# Side-chain replacements in a minibinder against a RelE-family toxin

The target is the RelE-family toxin component of a bacterial toxin-antitoxin system.

Target sequence: MNMKVVYSEVVESFIQKINSNDSGRLARTKEFFESYGFQIGPKYIKKIRESLWELRTGKIRLFLYIKGNIAFGVHILYKKSQKLPKKDIKLAVKRSETI

Starting binder: MTLEEALREYEELVDSGDFDRVGDLFSRFLKASKARRPPGEPDSEAERRLLSSLYASMNGEDPRKAKPIPVLSDEEEQALAAQ

Modelled complex:
Amino acid sequence: MNMKVVYSEVVESFIQKINSNDSGRLARTKEFFESYGFQIGPKYIKKIRESLWELRTGKIRLFLYIKGNIAFGVHILYKKSQKLPKKDIKLAVKRSETI
Amino acid sequence: MTLEEALREYEELVDSGDFDRVGDLFSRFLKASKARRPPGEPDSEAERRLLSSLYASMNGEDPRKAKPIPVLSDEEEQALAAQ
């Protein structure tokens, strides 16, 4: 299944500010997900809750709100610890509600 | 880019430690593979295997331990997307 990833302005701004190695890795992971969708596996794409997924590449975590073949990037962060902060999950959920 | 060409480049890069060039090869092969694929047909096992190996390598993981991209039925993909 071909996916289409669309970034919010907040996510775009974040990506423009990170180093080229990380942005390159994220771009390649996005291409992978766009071409293979959930087939890329739970190591790289993991469900958080209904319609909300986490795309993972290196230390970057990109929250995707997914409906059908369209994935909306609503929040993005550098993972600072092994645990994903609850505040970031709540923010991603809140932003998803405005789509 | 053909599968044969990508395999030759990969053989030269896999132990080089040049993750940028591996990532570039990944993007080029992914694009070529997608453009080559007929609608509704899965990639060949060899293509899926190489893509998985390239992706693992560009992320600093052992490409020899990478699992191939599985072929999922339309029902299985829809079930995953609906979760």

All structures and changes in binding here come from computation, not experiment.

## Step 1: K34F

Binder K34, on helix 2, only grazes target N2 and S35. With K34F, predicted affinity stays about level with the parent, here the starting design. The ring rests against target S35, apparently to little benefit, and K34 stays.

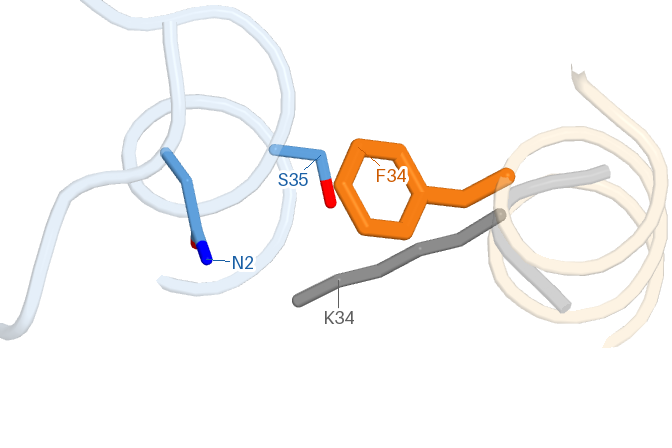
K34F beside target N2 and S35, with the old side chain gray, the new one orange and target residues blue. Throughout, dashed lines are the polar contacts of just the one model drawn; only those that persist from model to model count as bonds in the text.

## Step 2: Y55F

On binder helix 3, Y55 lies against target T29, F32 and Y44 and hydrogen-bonds to T29. Y55F improves predicted binding and gives the new parent. The ring keeps its packing partners, and binder N59 gains a hydrogen bond to target T57. Perhaps the hydroxyl's bond does not repay the cost of taking it out of water.

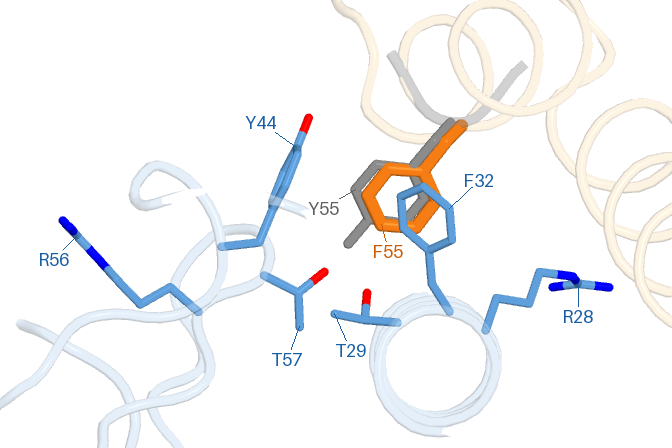
Y55F among target T29, F32, Y44 and T57.

## Step 3: L30H+E61D

Binder L30, on helix 2, contacts target E31, S35 and Y36, while loop residue E61 salt-bridges target K43 and hydrogen-bonds to Y44. L30H+E61D is expected to leave affinity essentially intact, so the parent stands. D61 keeps both interactions and H30 bonds to target S35, but lost hydrogen bonds to target E31 and K47 may offset any gain.

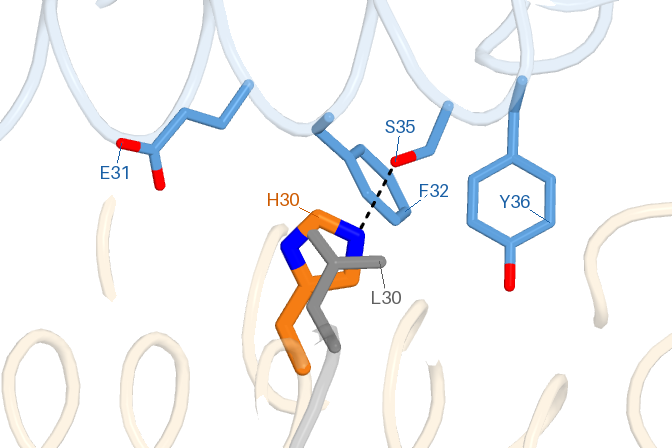
L30H with target E31, F32, S35 and Y36.

## Step 4: D43A+E61D+Q78A

In the binder's loops, D43 hydrogen-bonds to target Y36 and E61 holds target K43 and Y44. Q78, on helix 4, has no lasting contact. The combination is predicted to favor complex formation and becomes the parent.

A43 gives up the hydrogen bond, while D61 keeps its polar interactions and also packs against target K43. The backbone of binder M58 now bonds to target R25. The shorter acid may fit more snugly, but no single replacement can take the credit.

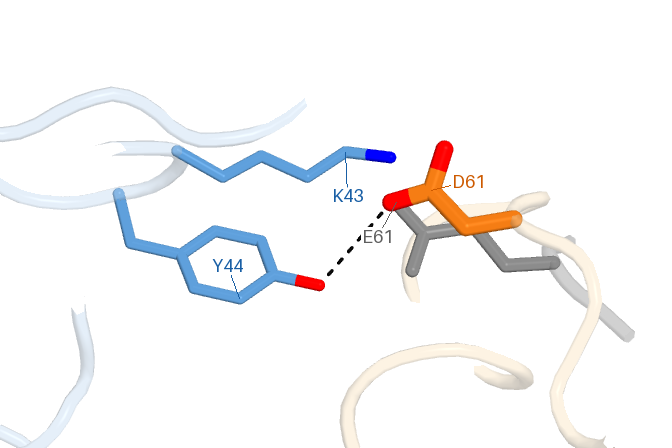
E61D beside target K43 and Y44.

## Step 5: L7Q+L30H

Binder L7, on helix 1, has no regular target partner, and L30 meets target E31, S35 and Y36. After L7Q+L30H, the binder is expected to bind much as before, and neither is kept. H30 hydrogen-bonds to target S35 as binder K34 loses that bond and S27 loses its bond to target E31, plausibly an even trade.

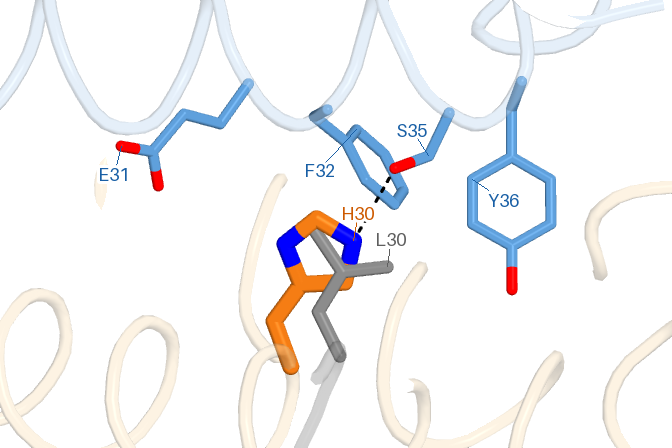
L30H near target E31, F32, S35 and Y36.

## Step 6: L30H

Here only the leucine facing target E31, S35 and Y36 changes. In the model, the binder bearing L30H engages the target about as tightly as the parent, which stays. Histidine picks up target F32 and a bond to S35, while binder S27 switches its hydrogen bond from target E31 to R28. The contacts seem rearranged without net gain.

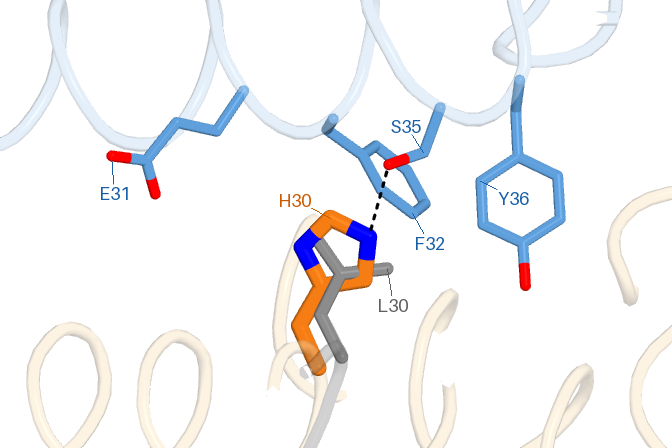
L30H alongside target E31, F32, S35 and Y36.

## Step 7: D20N+L30Y+L80W

On binder helix 2, D20 brushes target N21 and R28, and L30 meets target E31, S35 and Y36. L80, on helix 4, leans on target F38. Predicted affinity falls far below the parent's, and the set is dropped. The binder cannot be placed reliably, so crowding by the larger rings is only a guess.

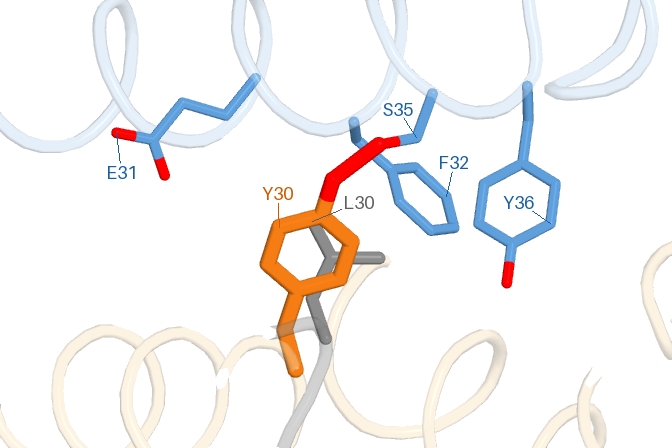
L30Y with target E31, F32, S35 and Y36.

## Step 8: L30A+L51S+L72G

Binder L30 and L51, from helices 2 and 3, both touch target Y36, and loop residue L72 touches target Q39. L30A+L51S+L72G greatly weakens predicted binding, so the leucines stay. No dependable arrangement emerges. Trimming all three probably removes too much nonpolar packing.

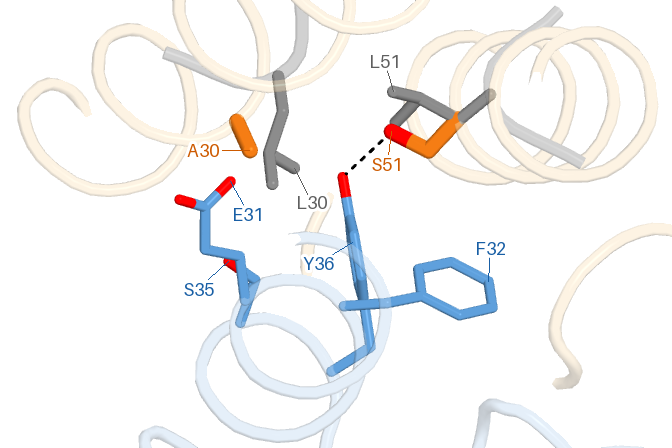
L30A+L51S near target E31, F32, S35 and Y36.

## Step 9: F55I+I69N+A81M

Binder F55 sits against target T29, F32 and Y44, loop residue I69 against target F32, Y36 and Q39, and A81, on helix 4, against target F38. These replacements are expected to lower affinity sharply and are discarded. The resulting geometry is uncertain, but losing both an aromatic and an aliphatic partner of target F32 could be costly.

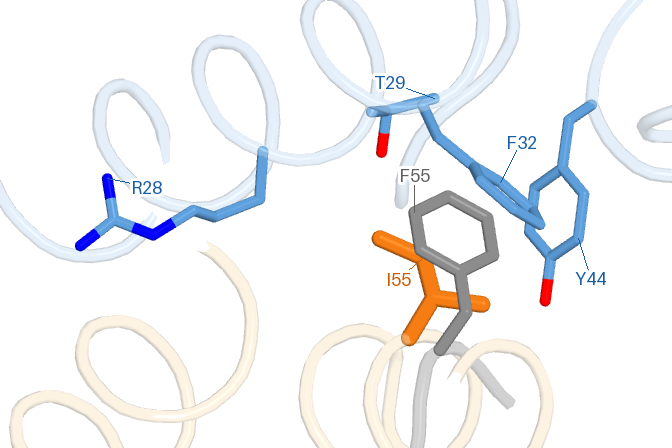
F55I among target R28, T29, F32 and Y44.

## Step 10: S27Y+L30N+A56W

On binder helix 2, S27 hydrogen-bonds to target E31, which L30 also touches. A56, on helix 3, skims target Y44. The trio is predicted to strongly disfavor complex formation, and the parent stands. Without a trustworthy bound structure, I can only suspect the bulky rings replacing small side chains, or the lost leucine packing.

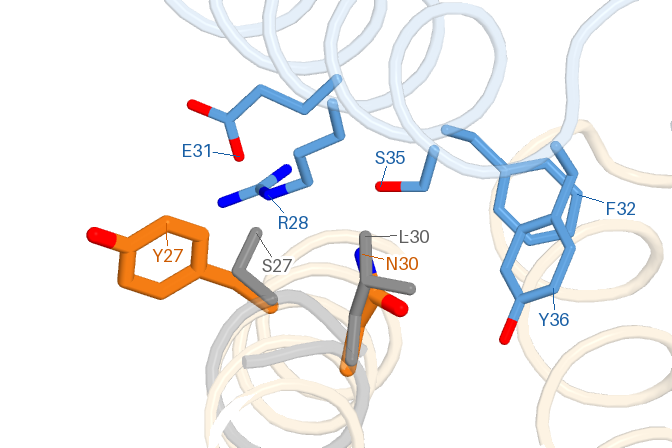
S27Y+L30N with target R28, E31, F32, S35 and Y36.

## Step 11: G23D+M58W

Binder G23, on helix 2, bonds through its backbone to target R28. M58, on helix 3, does likewise to target R25 and lies against both arginines. After G23D+M58W, the binder is expected to bind far more loosely, and neither is kept. Its placement is unresolved. An acid near arginines looks attractive, but either larger side chain may obstruct a close backbone approach.

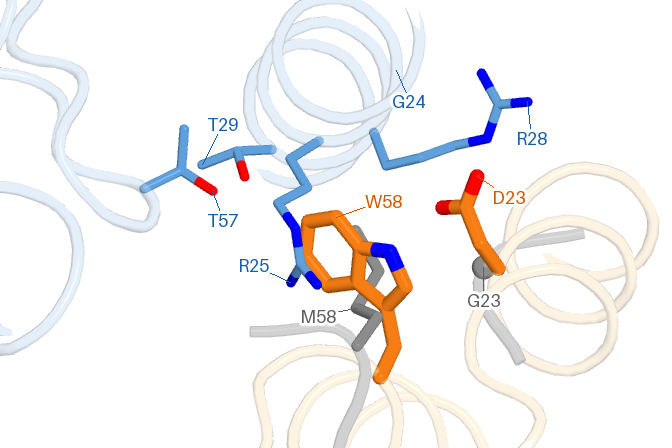
G23D+M58W near target G24, R25, R28 and T29.

## Step 12: P70V+L80N+A81E

Binder loop residue P70 rests on target Q39, and L80 and A81 on target F38. The modelled variant engages the target much less tightly than the parent and is set aside. V70 makes a backbone hydrogen bond with target Q39, and N80 and E81 still reach target F38. Polar groups probably suit that ring poorly, and losing proline may loosen the loop.

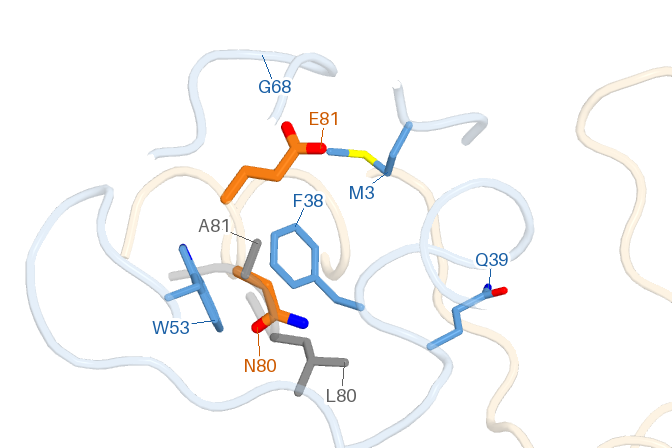
L80N+A81E near target F38, Q39 and W53.

## Step 13: L30H+E77R

Binder L30 contacts target E31, S35 and Y36, while E77, on helix 4, touches target M1 and hydrogen-bonds to its backbone. Predicted affinity improves on the parent's, and both replacements carry forward.

H30 packs against target E31 and F32 and bonds to S35, R77 lies against target Q39, and binder D20 gains a bond to target N21. Since L30H alone is neutral on this same parent, E77R appears to make the difference, though it may need the histidine.

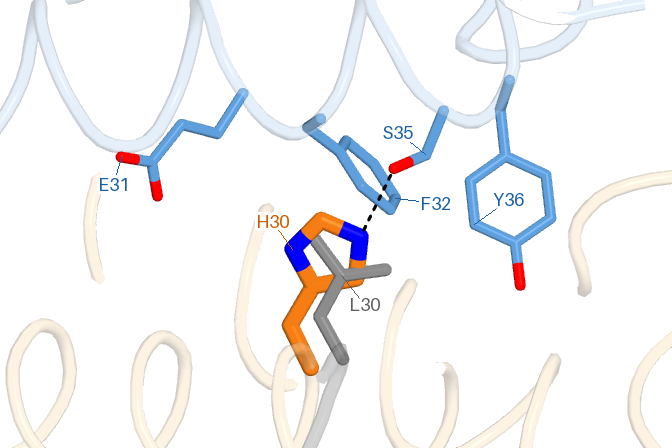
L30H beside target E31, F32, S35 and Y36.

## Step 14: R77F+Q83I

Binder R77 touches target Q39, and the terminal Q83 bonds through its backbone to target K47. R77F+Q83I severely weakens predicted binding and is not adopted. F77 contacts target M1, G37 and Q39, and I83 keeps the backbone bond. Binder P70 loses its bond to target Q39, but the contacts hardly explain so large a decline.

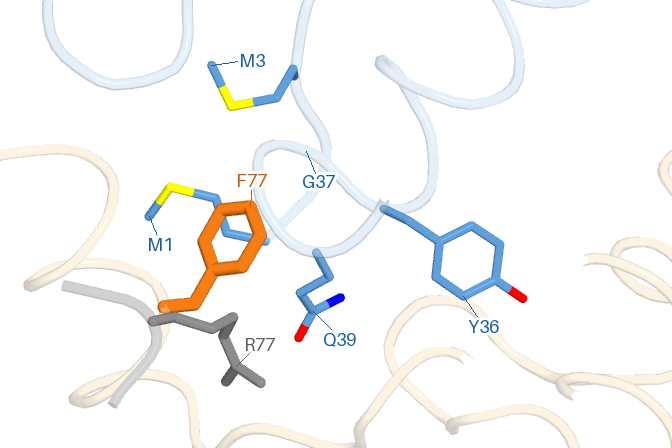
R77F with target M1, G37 and Q39.

## Step 15: A43W+F55M+D61F

Binder A43 scarcely reaches target Y36, F55 contacts target T29, F32 and Y44, and D61 pairs with target K43 and Y44. The replacements are expected to lower affinity greatly, leaving the parent in place. No convincing complex results. Phenylalanine cannot supply the salt bridge, and methionine may substitute poorly for a flat ring, though the effects cannot be separated.

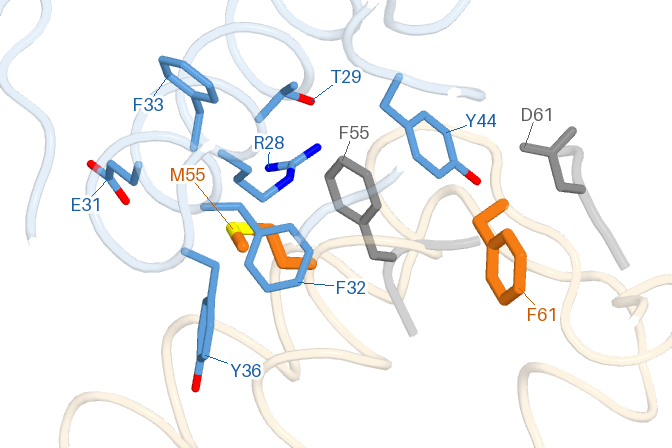
F55M+D61F laid onto the parent's pose, near target T29, F32, Y36 and Y44.

## Step 16: N59D

Binder N59, on helix 3, touches target Y44 and hydrogen-bonds to target T57 and the G58 backbone. N59D is predicted to heavily disfavor complex formation, so asparagine stays. The new contacts cannot be read with confidence. Aspartate is nearly the same shape, which points to the lost hydrogen-bond donor or the cost of burying a charge.

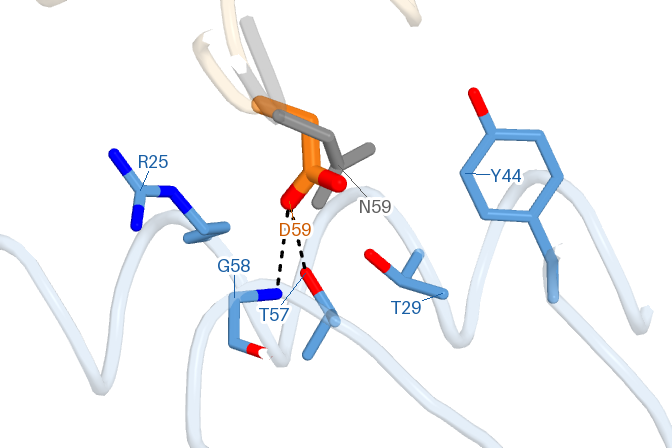
N59D among target Y44, T57 and G58.

## Step 17: H30N

Binder H30 lies against target E31 and F32 and hydrogen-bonds to S35. After H30N, the binder is expected to bind far more loosely, and histidine stays. N30 bonds to target S35 and Y36, but both it and binder L51 lose their packing with target F32, as does binder F26 with target R28. The new hydrogen bonds apparently cannot make up for that packing.

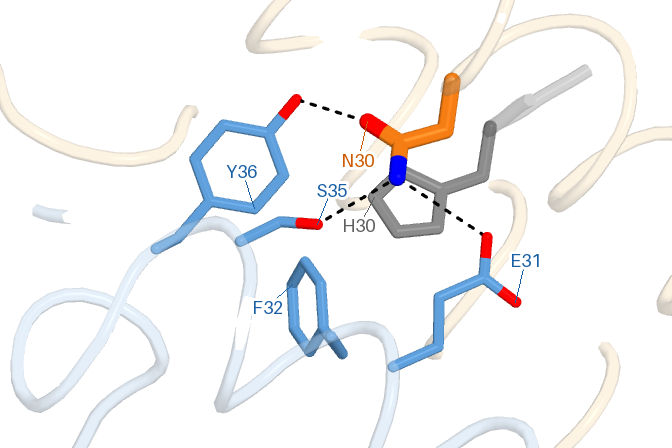
H30N with target E31, F32, S35 and Y36.

## The resulting design

The best design carries L30H+D43A+Y55F+E61D+E77R+Q78A, from steps 2, 4 and 13. It is predicted to bind far better than the starting binder, with a confidently modelled interface.

Final sequence: MTLEEALREYEELVDSGDFDRVGDLFSRFHKASKARRPPGEPASEAERRLLSSLFASMNGDDPRKAKPIPVLSDEERAALAAQ

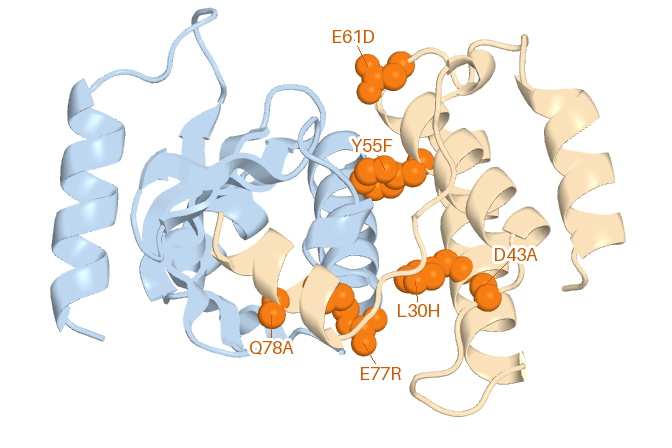
The whole final complex, with the target pale blue, the binder pale orange and side chains that differ from the start as orange spheres.

## What this target wants from a binder

The predictions favor nonpolar packing around target F32 and Y36, supplied by binder F26, L51, F55 and I69, with phenylalanine preferred to tyrosine at 55. Binder position 30 accepts leucine or histidine, while asparagine fares badly. Beside this patch, they favor a neutral amide at binder 59 for target T57 and G58, and the best design keeps an acid at 61 for target K43 and Y44. Arginine is favored at binder 77, at least alongside H30.

Evidence from combined replacements is less certain. It suggests keeping binder 23, 27 and 56 small, methionine at 58 against target R28, leucine at 72 against target Q39, and nonpolar side chains at 80 and 81 against target F38. The predictions argue against crowding this interface with large rings or trading its nonpolar packing for polar groups, even when new hydrogen bonds appear.